Student: How does an antibody grip a patch that has exposed hydrophobic side chains in the middle, acids on one side and arginines on the other? The target is a DUF1937 domain-containing protein from unclassified Lentisphaerota, possibly just one domain of it.

Target: MIYLASPYSDPDLMVRQQRFLMVCREAANLMRQGEMVYSPIAHGHCISRCGLPFDADYWDAHSRLMLARCESLAVVRLPGWETSVGVQREIEMAKTMGIPIRHVAPRENAPAGAEA

Starting Fv: VH: EVQLQESGPSLVKPSQTLSLTCSVTGDSIEYRIWSWIRKFPGNKLEYMGYIFLADDTLYHPSLKSRISITRDTSKNQHYLQLSSVTTEDTATYYCANLIKGYWGEGTLVTVSA VL: DIVLTQSPATLSVTPGDSVSLSCRASQSVSIALHWYQQKSHESPRLLIKYGSTLHSGIPSRFSGSGSGTDFTLSINSVETEDFGMYFCQQGATEPVTFGGGTKLEIK

Predicted structure:
């Protein structure tokens, strides 16, 4: 199973909603290619709207547990990935666990390296 | 550059449905949140709602029984429908992407007999 | 709904004055508070995102401060092109809401 890391946290809910749906699209694309994908954002976004914090500090323990059960960490290069605290934490967790890290280009409608 | 343009009738009769089109050039509408906002006489702004991927919508609670926001990604357009209008729906209507700060020019819709 | 209260409703100034505009939220919006300018017959123009981040292309005489419930937009040395309406907008909680606006006018 692949752990799909993507940017999420923002004080503005509309940004979080955009980031959630974008990574769901990327996860679905990988799954159509035969990959088994876990996205912490696809899992946690709607749950956090039930009154839990959305920040990486709150979700850290859950993400660590799930990453430990994955074969690799894939970082999808959606806008904001380079500066995402959550993505950087997941990269450091994967390094500590000895889990391979790779990058995935977003589907063709999102230019590589483009910032919002 | 990204450009947004509202279009539709400028005059609508009470009890009818107001229908507007937002045409977007310079960007695909599929992967961005697109909003409708209106400005009443007296400069009051009201957020009406948005549409996004998988036709996920959010509507202002005061409008939810009368509003529909839809899109056609093949035409790169999104649409506002507001049913059962009254003179209190007279406003300038804008389409926007609030995350990027893109706004259309706005279109004045007057509701009168 | 989060109510955004802007004050004053009208602010009359002479070009060259420095001014501050207030926006108060009915509950915390963290830093998800954005500022817009709207001149007559124009669309809203984004000035400040996240309480204090100057948007691309906006003159440095504009600045923002605050978090939580109390926010301030400041204009250092008002220019004649700055007269118009100013609105705050919160994005922390659905539905998105706008303040009632402050009119900045020539004295």
């Amino acid at each position: 199973m692949i752990y799909l890391a993507s940017p999420y946290s923002d004080p503005d809910l509309m940004v979080r909603q955009q980031r959630f749906l974008m990574v769901c699209r990327e996860a679905a694309n990988l799954m159509r290619q035969g990959e088994m994908v876990y996205s912490p954002i696809a899992h946690g976004h709607c749950i956090s709207r039930c009154g839990l914090p959305f920040d990486a500090d709150y979700w850290d323990a859950h993400s660590r547990l799930m990453l430990a059960r994955c074969e690799s960490l894939a970082v999808v290069r959606l806008p904001g990935w380079e500066t995402s605290v959550g993505v950087q934490r997941e990269i450091e967790m994967a390094k500590t666990m000895g889990i391979p890290i790779r990058h995935v280009a977003p589907r063709e409608n999102a230019p590589a390296g483009a910032e919002a | 550059e990204v450009q947004l343009q509202e279009s539709g009738p400028s005059l609508v009769k009470p009890s009818q449905t107001l229908s507007l089109t937002c045409s977007v050039t310079g960007d695909s509408i599929e992967y961005r949140i697109w909003s409708w906002i209106r400005k009443f006489p007296g400069n009051k702004l009201e957020y009406m709602g948005y549409i996004f991927l998988a036709d996920d919508t959010l509507y202002h609670p005061s409008l939810k029984s009368r509003i529909s926001i839809t899109r056609d990604t093949s035409k790169n357009q999104h649409y506002l429908q507001l049913s059962s209008v009254t003179t209190e729906d007279t406003a300038t209507y804008y389409c926007a992407n609030l995350i990027k700060g893109y706004w259309g020019e706005g279109t004045l819709v007057t509701v009168s007999a | 709904d989060i109510v955004l209260t802007q004050s004053p409703a009208t602010l009359s100034v002479t070009p060259g004055d420095s001014v501050s505009l207030s926006c108060r939220a009915s509950q915390s919006v963290s830093i998800a508070l954005h500022w817009y300018q709207q001149k007559s017959h124009e669309s809203p123009r984004l000035l400040i995102k996240y309480g204090s981040t100057l948007h691309s292309g906006i003159p440095s005489r504009f600045s923002g401060s605050g978090s939580g419930t109390d926010f301030t937009l400041s204009i250092n040395s008002v220019e004649t092109e700055d007269f118009g309406m100013y609105f705050c907008q919160q994005g922390a909680t659905e539905p998105v809401t706008f303040g009632g606006g402050t009119k900045l006018e020539i004295k």

Tutor: It needs different chemistry for each zone. Numbering runs sequentially along each chain; binder residues carry VH or VL, and the rest are the target's. Initially, VH covers helical Met14, Gln18, Leu21 and Met22 and reaches Arg25, while VL meets the Asp10 to Asp12 loop, Leu13 and Arg49. Every structure and every effect on binding here is a computational judgment, not a measurement.

Student: What happens with VL Tyr50Arg and Gly91Asp?

Tutor: This mutant is predicted to diminish binding sharply. VL Arg50 forms salt bridges with Asp10 and Asp12, but gives up the tyrosine's packing on Asp10 and Pro11. VL Asp91 keeps the backbone hydrogen bond to Leu13 while placing a negative charge beside Asp12. Lost packing and repulsion may outweigh the new bridges.

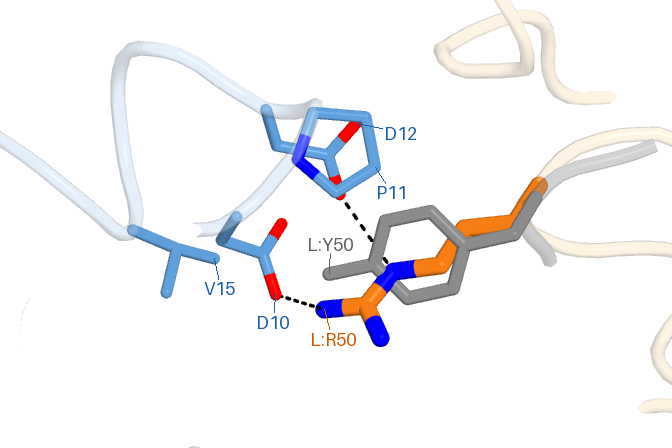
VL Tyr50Arg near Asp10, Pro11 and Asp12, with the old side chain gray, the new one orange and target residues blue. Throughout, dashed lines are the polar contacts of just the one model drawn; some don't hold up in repeat predictions, and the text doesn't count them.

Student: And VH Tyr31Trp with Ile33Asn?

Tutor: The pair is predicted to destabilize the complex. In CDR-H1, VH Trp31 gains Leu21 and a backbone hydrogen bond with Gln18, but loses Met22 and the hydrogen bond to Arg25. VH Asn33 only grazes Met14 and Gln18, where isoleucine packed. Either loss could matter.

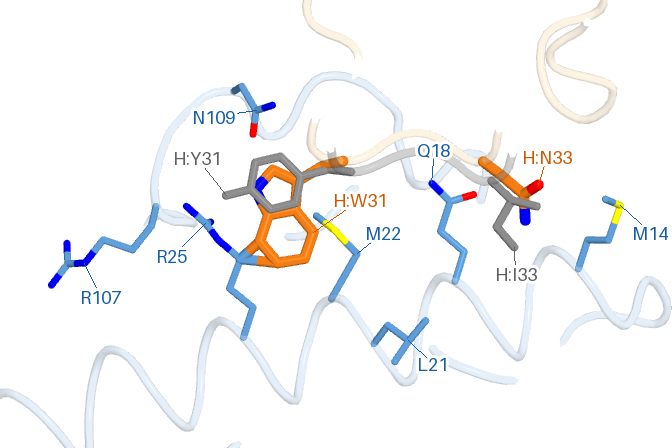
VH Tyr31Trp and Ile33Asn near Met14, Gln18, Leu21 and Arg25.

Student: What about VH Arg32Lys, Tyr50Gln, Asp56Ser and Leu98Ala?

Tutor: They are predicted to diminish binding severely, and no reliable bound structure emerges. In the current lead, VH Asp56 hydrogen-bonds to Gln17 and VH Leu98 lies against Met14; the other two hardly reach the target. Shorter side chains might leave gaps, but I can't assign blame.

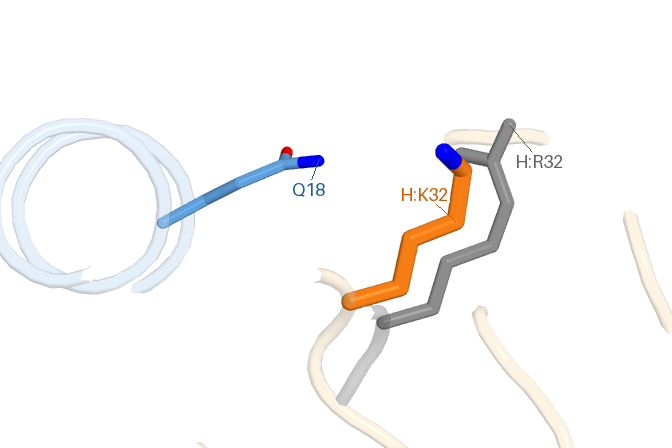
VH Arg32Lys near Gln18.

Student: Suppose we combine VH Ile33Leu, Phe52Met and Ile99Leu with VL Tyr50Trp.

Tutor: That is predicted to destabilize the complex greatly, leaving the binder's placement uncertain. The original VH residues cover Met14, Val15, Gln18, Leu21 and Met22, and VL Tyr50 hydrogen-bonds to Asp10. The replacements remain hydrophobic, so perhaps too many shapes change at once.

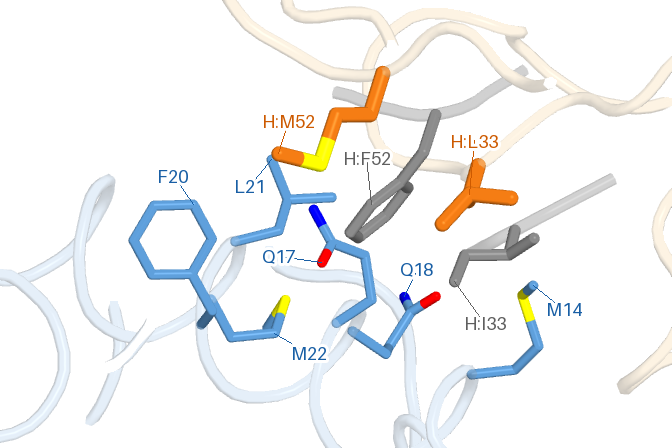
VH Phe52Met and Ile33Leu near Met14, Gln18, Leu21 and Met22.

Student: How do VH Ala54Glu and VL Ala92Ser fare?

Tutor: They are predicted to boost binding, and this mutant becomes the current lead. VH Ala54 had no consistent contact, whereas the glutamate reaches from CDR-H2 to form a salt bridge with Arg25. VH Tyr31 shifts its packing toward Ala110. VL Ser92 stays as peripheral as the alanine, so the bridge is the likelier explanation, though it isn't tested alone.

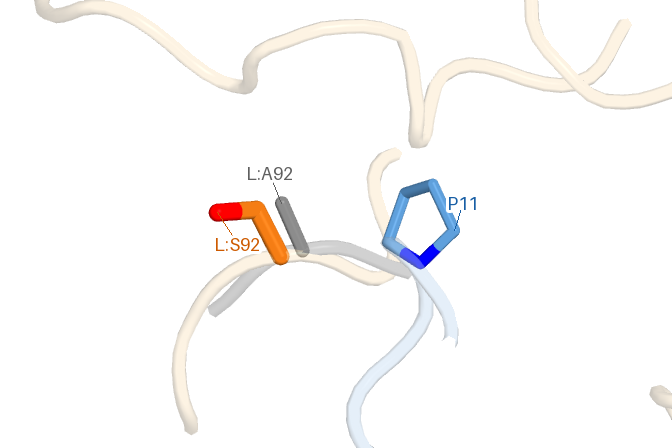
VL Ala92Ser near Pro11.

Student: What follows from VH Arg32Phe and Leu53His, plus VL Ser30Tyr and Ile31Trp?

Tutor: Together they are predicted to diminish binding. VH Leu53 lay across Leu21, Met22 and Arg25, while the more polar histidine merely brushes Arg25. The added aromatics bring little: VL Trp31 meets Pro11 as isoleucine did, and the other two remain marginal.

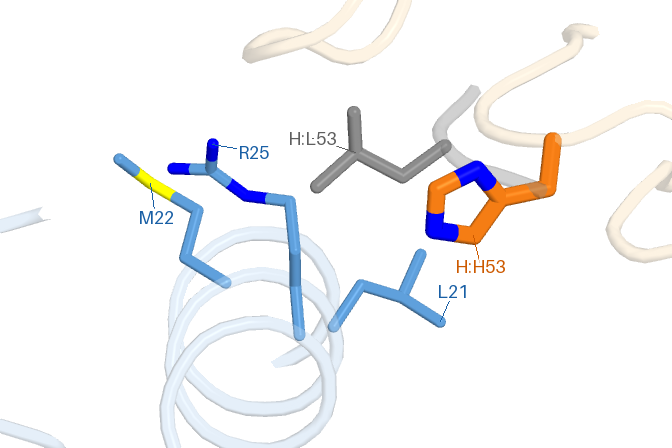
VH Leu53His near Leu21, Met22 and Arg25.

Student: And VH Arg32Asn with Glu54Gly?

Tutor: This mutant is predicted to destabilize the complex. VH position 32 has little contact either way, but VH Gly54 cannot bridge to Arg25. That supports the inference that an acid helps there.

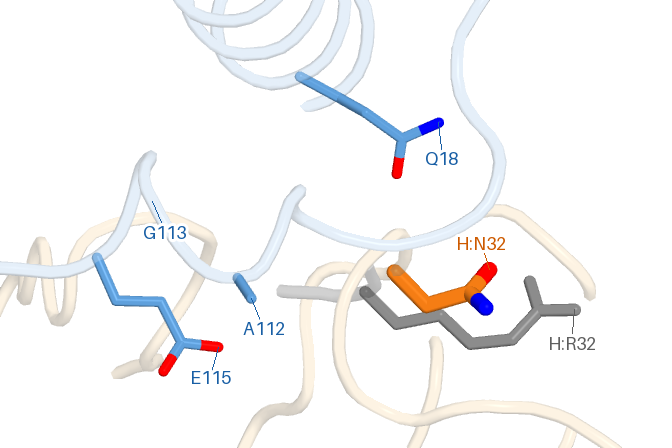
VH Arg32Asn near Gln18, Gly113 and Glu115.

Student: What do VH Arg32His and Ser35Tyr do?

Tutor: They are predicted to diminish binding steeply. VH His32 stays at the fringe. VH Tyr35 presses on Met14, which serine scarcely reached, but VH Tyr47 and Leu98 lose their hold on that methionine. The ring may crowd an already occupied pocket.

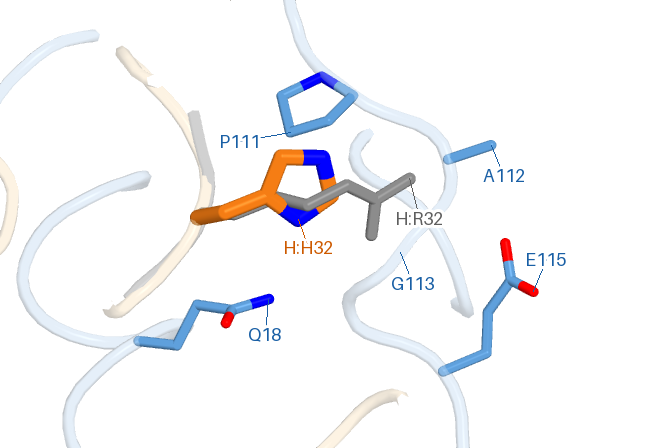
VH Arg32His near Gln18, Pro111 and Glu115.

Student: How about VH Asp27Met, Tyr31Met and Arg32Ser with VL Glu94Leu?

Tutor: Predicted binding is essentially unchanged, so the current lead stays. VH Met31 lies against Arg25 without tyrosine's hydrogen bond, and VH positions 27 and 32 contribute little. VL Leu94 keeps Leu13 but loses the Arg49 salt bridge. Either those polar contacts are dispensable, or gains elsewhere, such as VH Tyr50 on Met14, offset them.

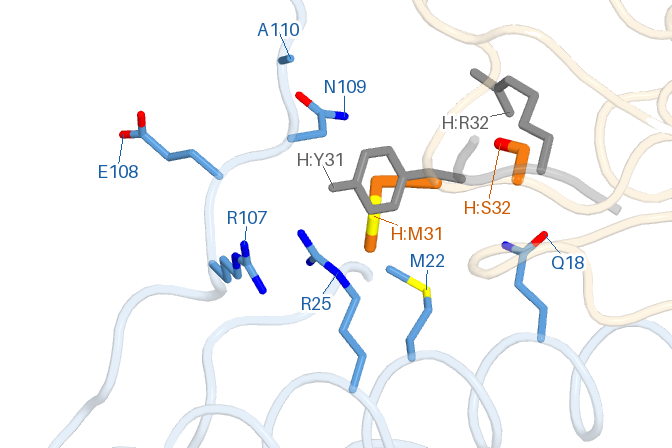
VH Tyr31Met and Arg32Ser near Gln18, Arg25 and Ala110.

Student: What if VH Ile33Asn comes with Leu53Ile?

Tutor: The combination is predicted to destabilize the complex strongly. VH Ile53 keeps leucine's partners. VH Asn33 still meets Met14, but it and VH Ile99 both lose their packing on Gln18. A polar amide probably suits this hydrophobic spot poorly, although these modest changes don't fully explain so large a drop.

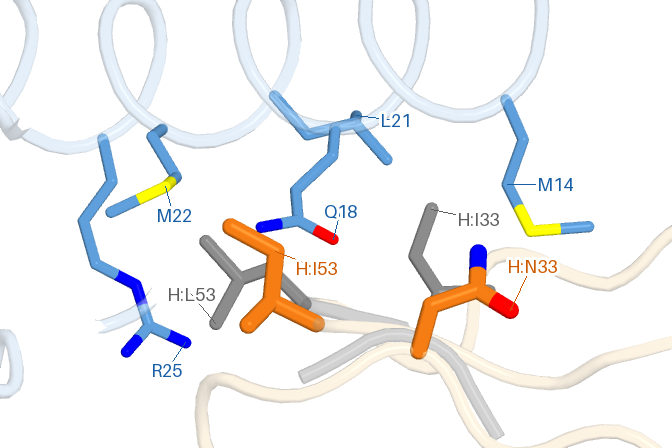
VH Leu53Ile and Ile33Asn near Met14, Gln18, Leu21 and Met22.

Student: And VH Ile33Thr, Ser35Gln and Ile99Asn with VL His34Tyr?

Tutor: These are predicted to diminish binding greatly. VH Thr33 trades packing for a hydrogen bond to Gln18, and VH Gln35 hardly reaches Met14. In CDR-H3, VH Asn99 leaves Met14, Val15 and Gln18 for Glu115 and Ala116. VL Tyr34 keeps the hydrogen bond to Asp12 and adds packing, but that apparently cannot make up for uncovering Met14.

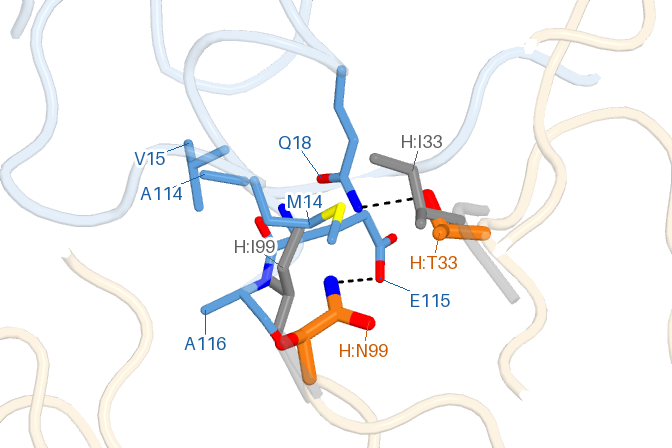
VH Ile99Asn and Ile33Thr near Met14, Val15, Gln18 and Glu115.

Student: What comes of VH Leu58Arg and VL Ile31Glu?

Tutor: The pair is predicted to stabilize the complex and is carried forward. VH Arg58 puts a positive charge near Arg49, which leucine only skimmed, and VL Glu31 rests on Pro11 as before. VL Ala32 picks up packing on Asp12, but the contacts don't really explain the gain.

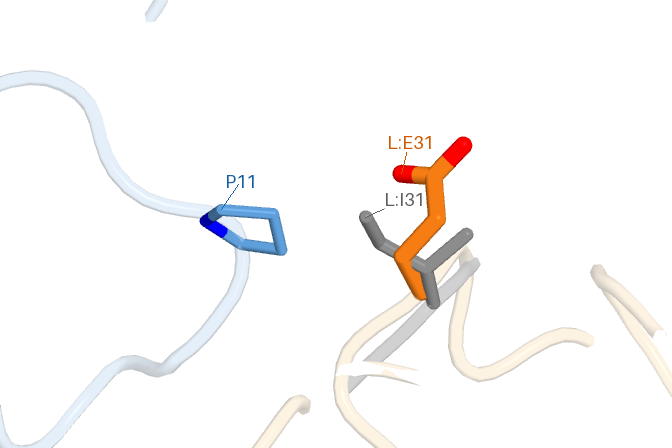
VL Ile31Glu near Pro11.

Student: How do VH Glu30Leu, Tyr50Arg and Asp56Ser fare with VL Glu94His?

Tutor: They are predicted to destabilize the complex severely, with no trustworthy binding arrangement. In the current lead, VH Glu30 pairs with Arg25, VL Glu94 pairs with Arg49, and VH Tyr50 and Asp56 hydrogen-bond to Gln17. Removing those acids while adding arginine plausibly clashes with the target's basic side.

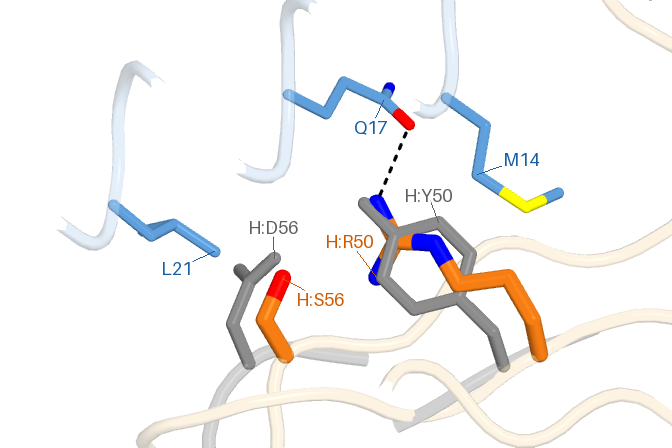
VH Tyr50Arg and Asp56Ser near Met14, Gln17 and Leu21.

Student: What about VH Ile33Leu and Asp56Val with VL His34Tyr and Gly91Ser?

Tutor: This set is predicted to boost binding and becomes the current lead. VL Ser91 adds a hydrogen bond to Asp12 while keeping the backbone link to Leu13; its neutral hydroxyl seems a better partner than the earlier aspartate. VL Tyr34 both hydrogen-bonds to Asp12 and packs against it. VH Leu33 keeps Met14 but not Gln18, and VH Val56 keeps Leu21 but not Gln17. VH Tyr50 and VL Val96 close on Met14 as VH Leu98 withdraws.

No single substitution can take the credit. VH Ile33Leu and VL His34Tyr each appeared in a much poorer mutant, so the accompanying changes matter.

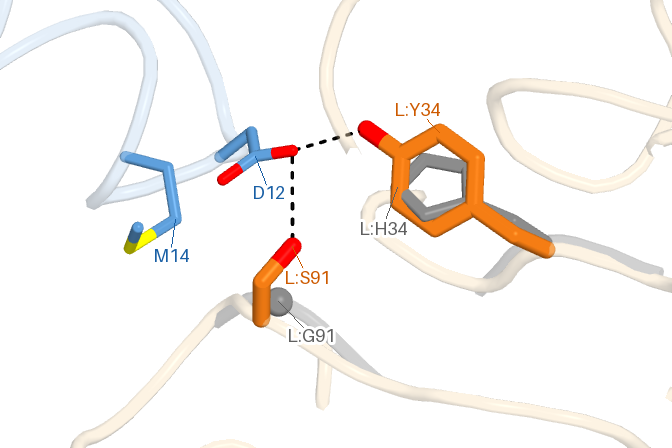
VL Gly91Ser and His34Tyr near Asp12 and Met14.

Student: And VH Tyr50Asp, Leu53Met and Ile99Phe with VL Tyr50Thr?

Tutor: They are predicted to diminish binding drastically, and the bound geometry is too uncertain to read. The lost tyrosines held Met14 and Gln17 from VH, and Asp10 and Pro11 from VL. VH Leu53 and Ile99 covered the helix. Removing both rings while reshaping that cover probably disrupts the fit.

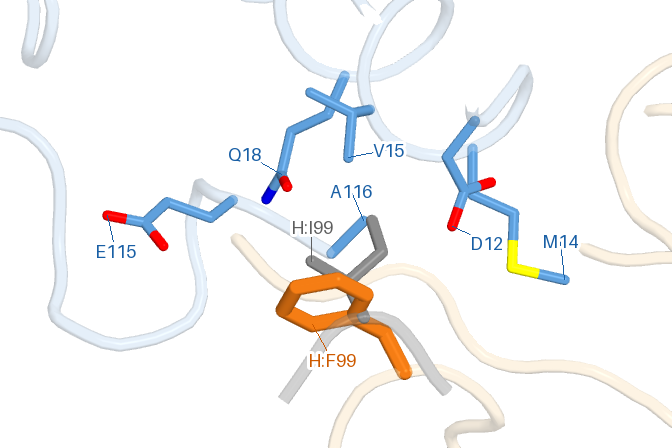
VH Ile99Phe near Met14, Val15 and Gln18.

Student: What do VH Arg58Ser and VL Glu94Asp do?

Tutor: They are predicted to leave binding about level, so neither is kept. VH Ser58 removes the like charge near Arg49 and makes no lasting contact. VL Asp94 preserves both the Leu13 packing and the Arg49 salt bridge. Both positions seem tolerant.

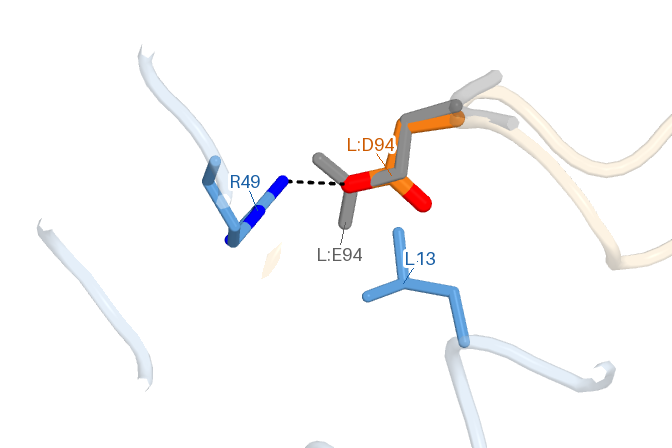
VL Glu94Asp near Leu13 and Arg49.

Student: Which design comes out best overall?

Tutor: The one carrying VH Ile33Leu, Ala54Glu, Asp56Val and Leu58Arg, with VL Ile31Glu, His34Tyr, Gly91Ser and Ala92Ser. It is predicted to bind far better than the starting Fv, with a confidently modelled interface.

Final Fv: VH: EVQLQESGPSLVKPSQTLSLTCSVTGDSIEYRLWSWIRKFPGNKLEYMGYIFLEDVTRYHPSLKSRISITRDTSKNQHYLQLSSVTTEDTATYYCANLIKGYWGEGTLVTVSA VL: DIVLTQSPATLSVTPGDSVSLSCRASQSVSEALYWYQQKSHESPRLLIKYGSTLHSGIPSRFSGSGSGTDFTLSINSVETEDFGMYFCQQSSTEPVTFGGGTKLEIK

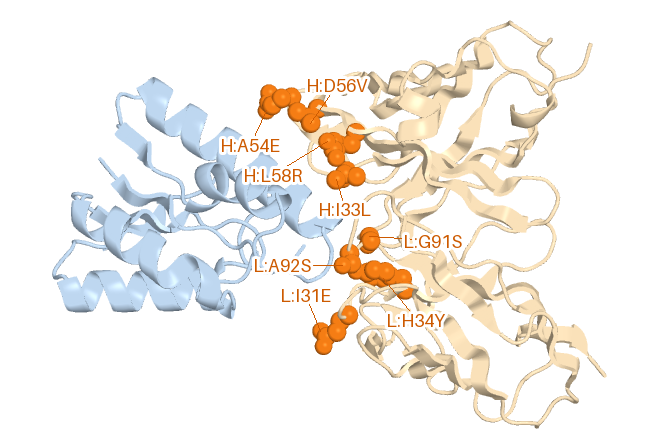
The final complex, with the target pale blue, the binder pale orange and side chains that differ from the start as orange spheres.

Student: So what does this target want from a binder?

Tutor: The predictions favor hydrophobic cover for Met14, Val15, Leu21 and Met22: aliphatic side chains at VH 33, 53 and 99, and aromatics at VH 50 and 52. Arg25 favors nearby acids, at VH 30 and 54. The acidic loop favors neutral hydrogen-bond donors, namely tyrosines at VL 34 and 50 and serine at VL 91, whose backbone also holds Leu13. The bridge to Arg49 appears more negotiable.

They disfavor strongly polar replacements at VH 33 and 99, a bulky ring at VH 35, an acid against Asp12 and reshaping several central contacts at once. Because the substitutions come in groups, each of these preferences remains an inference.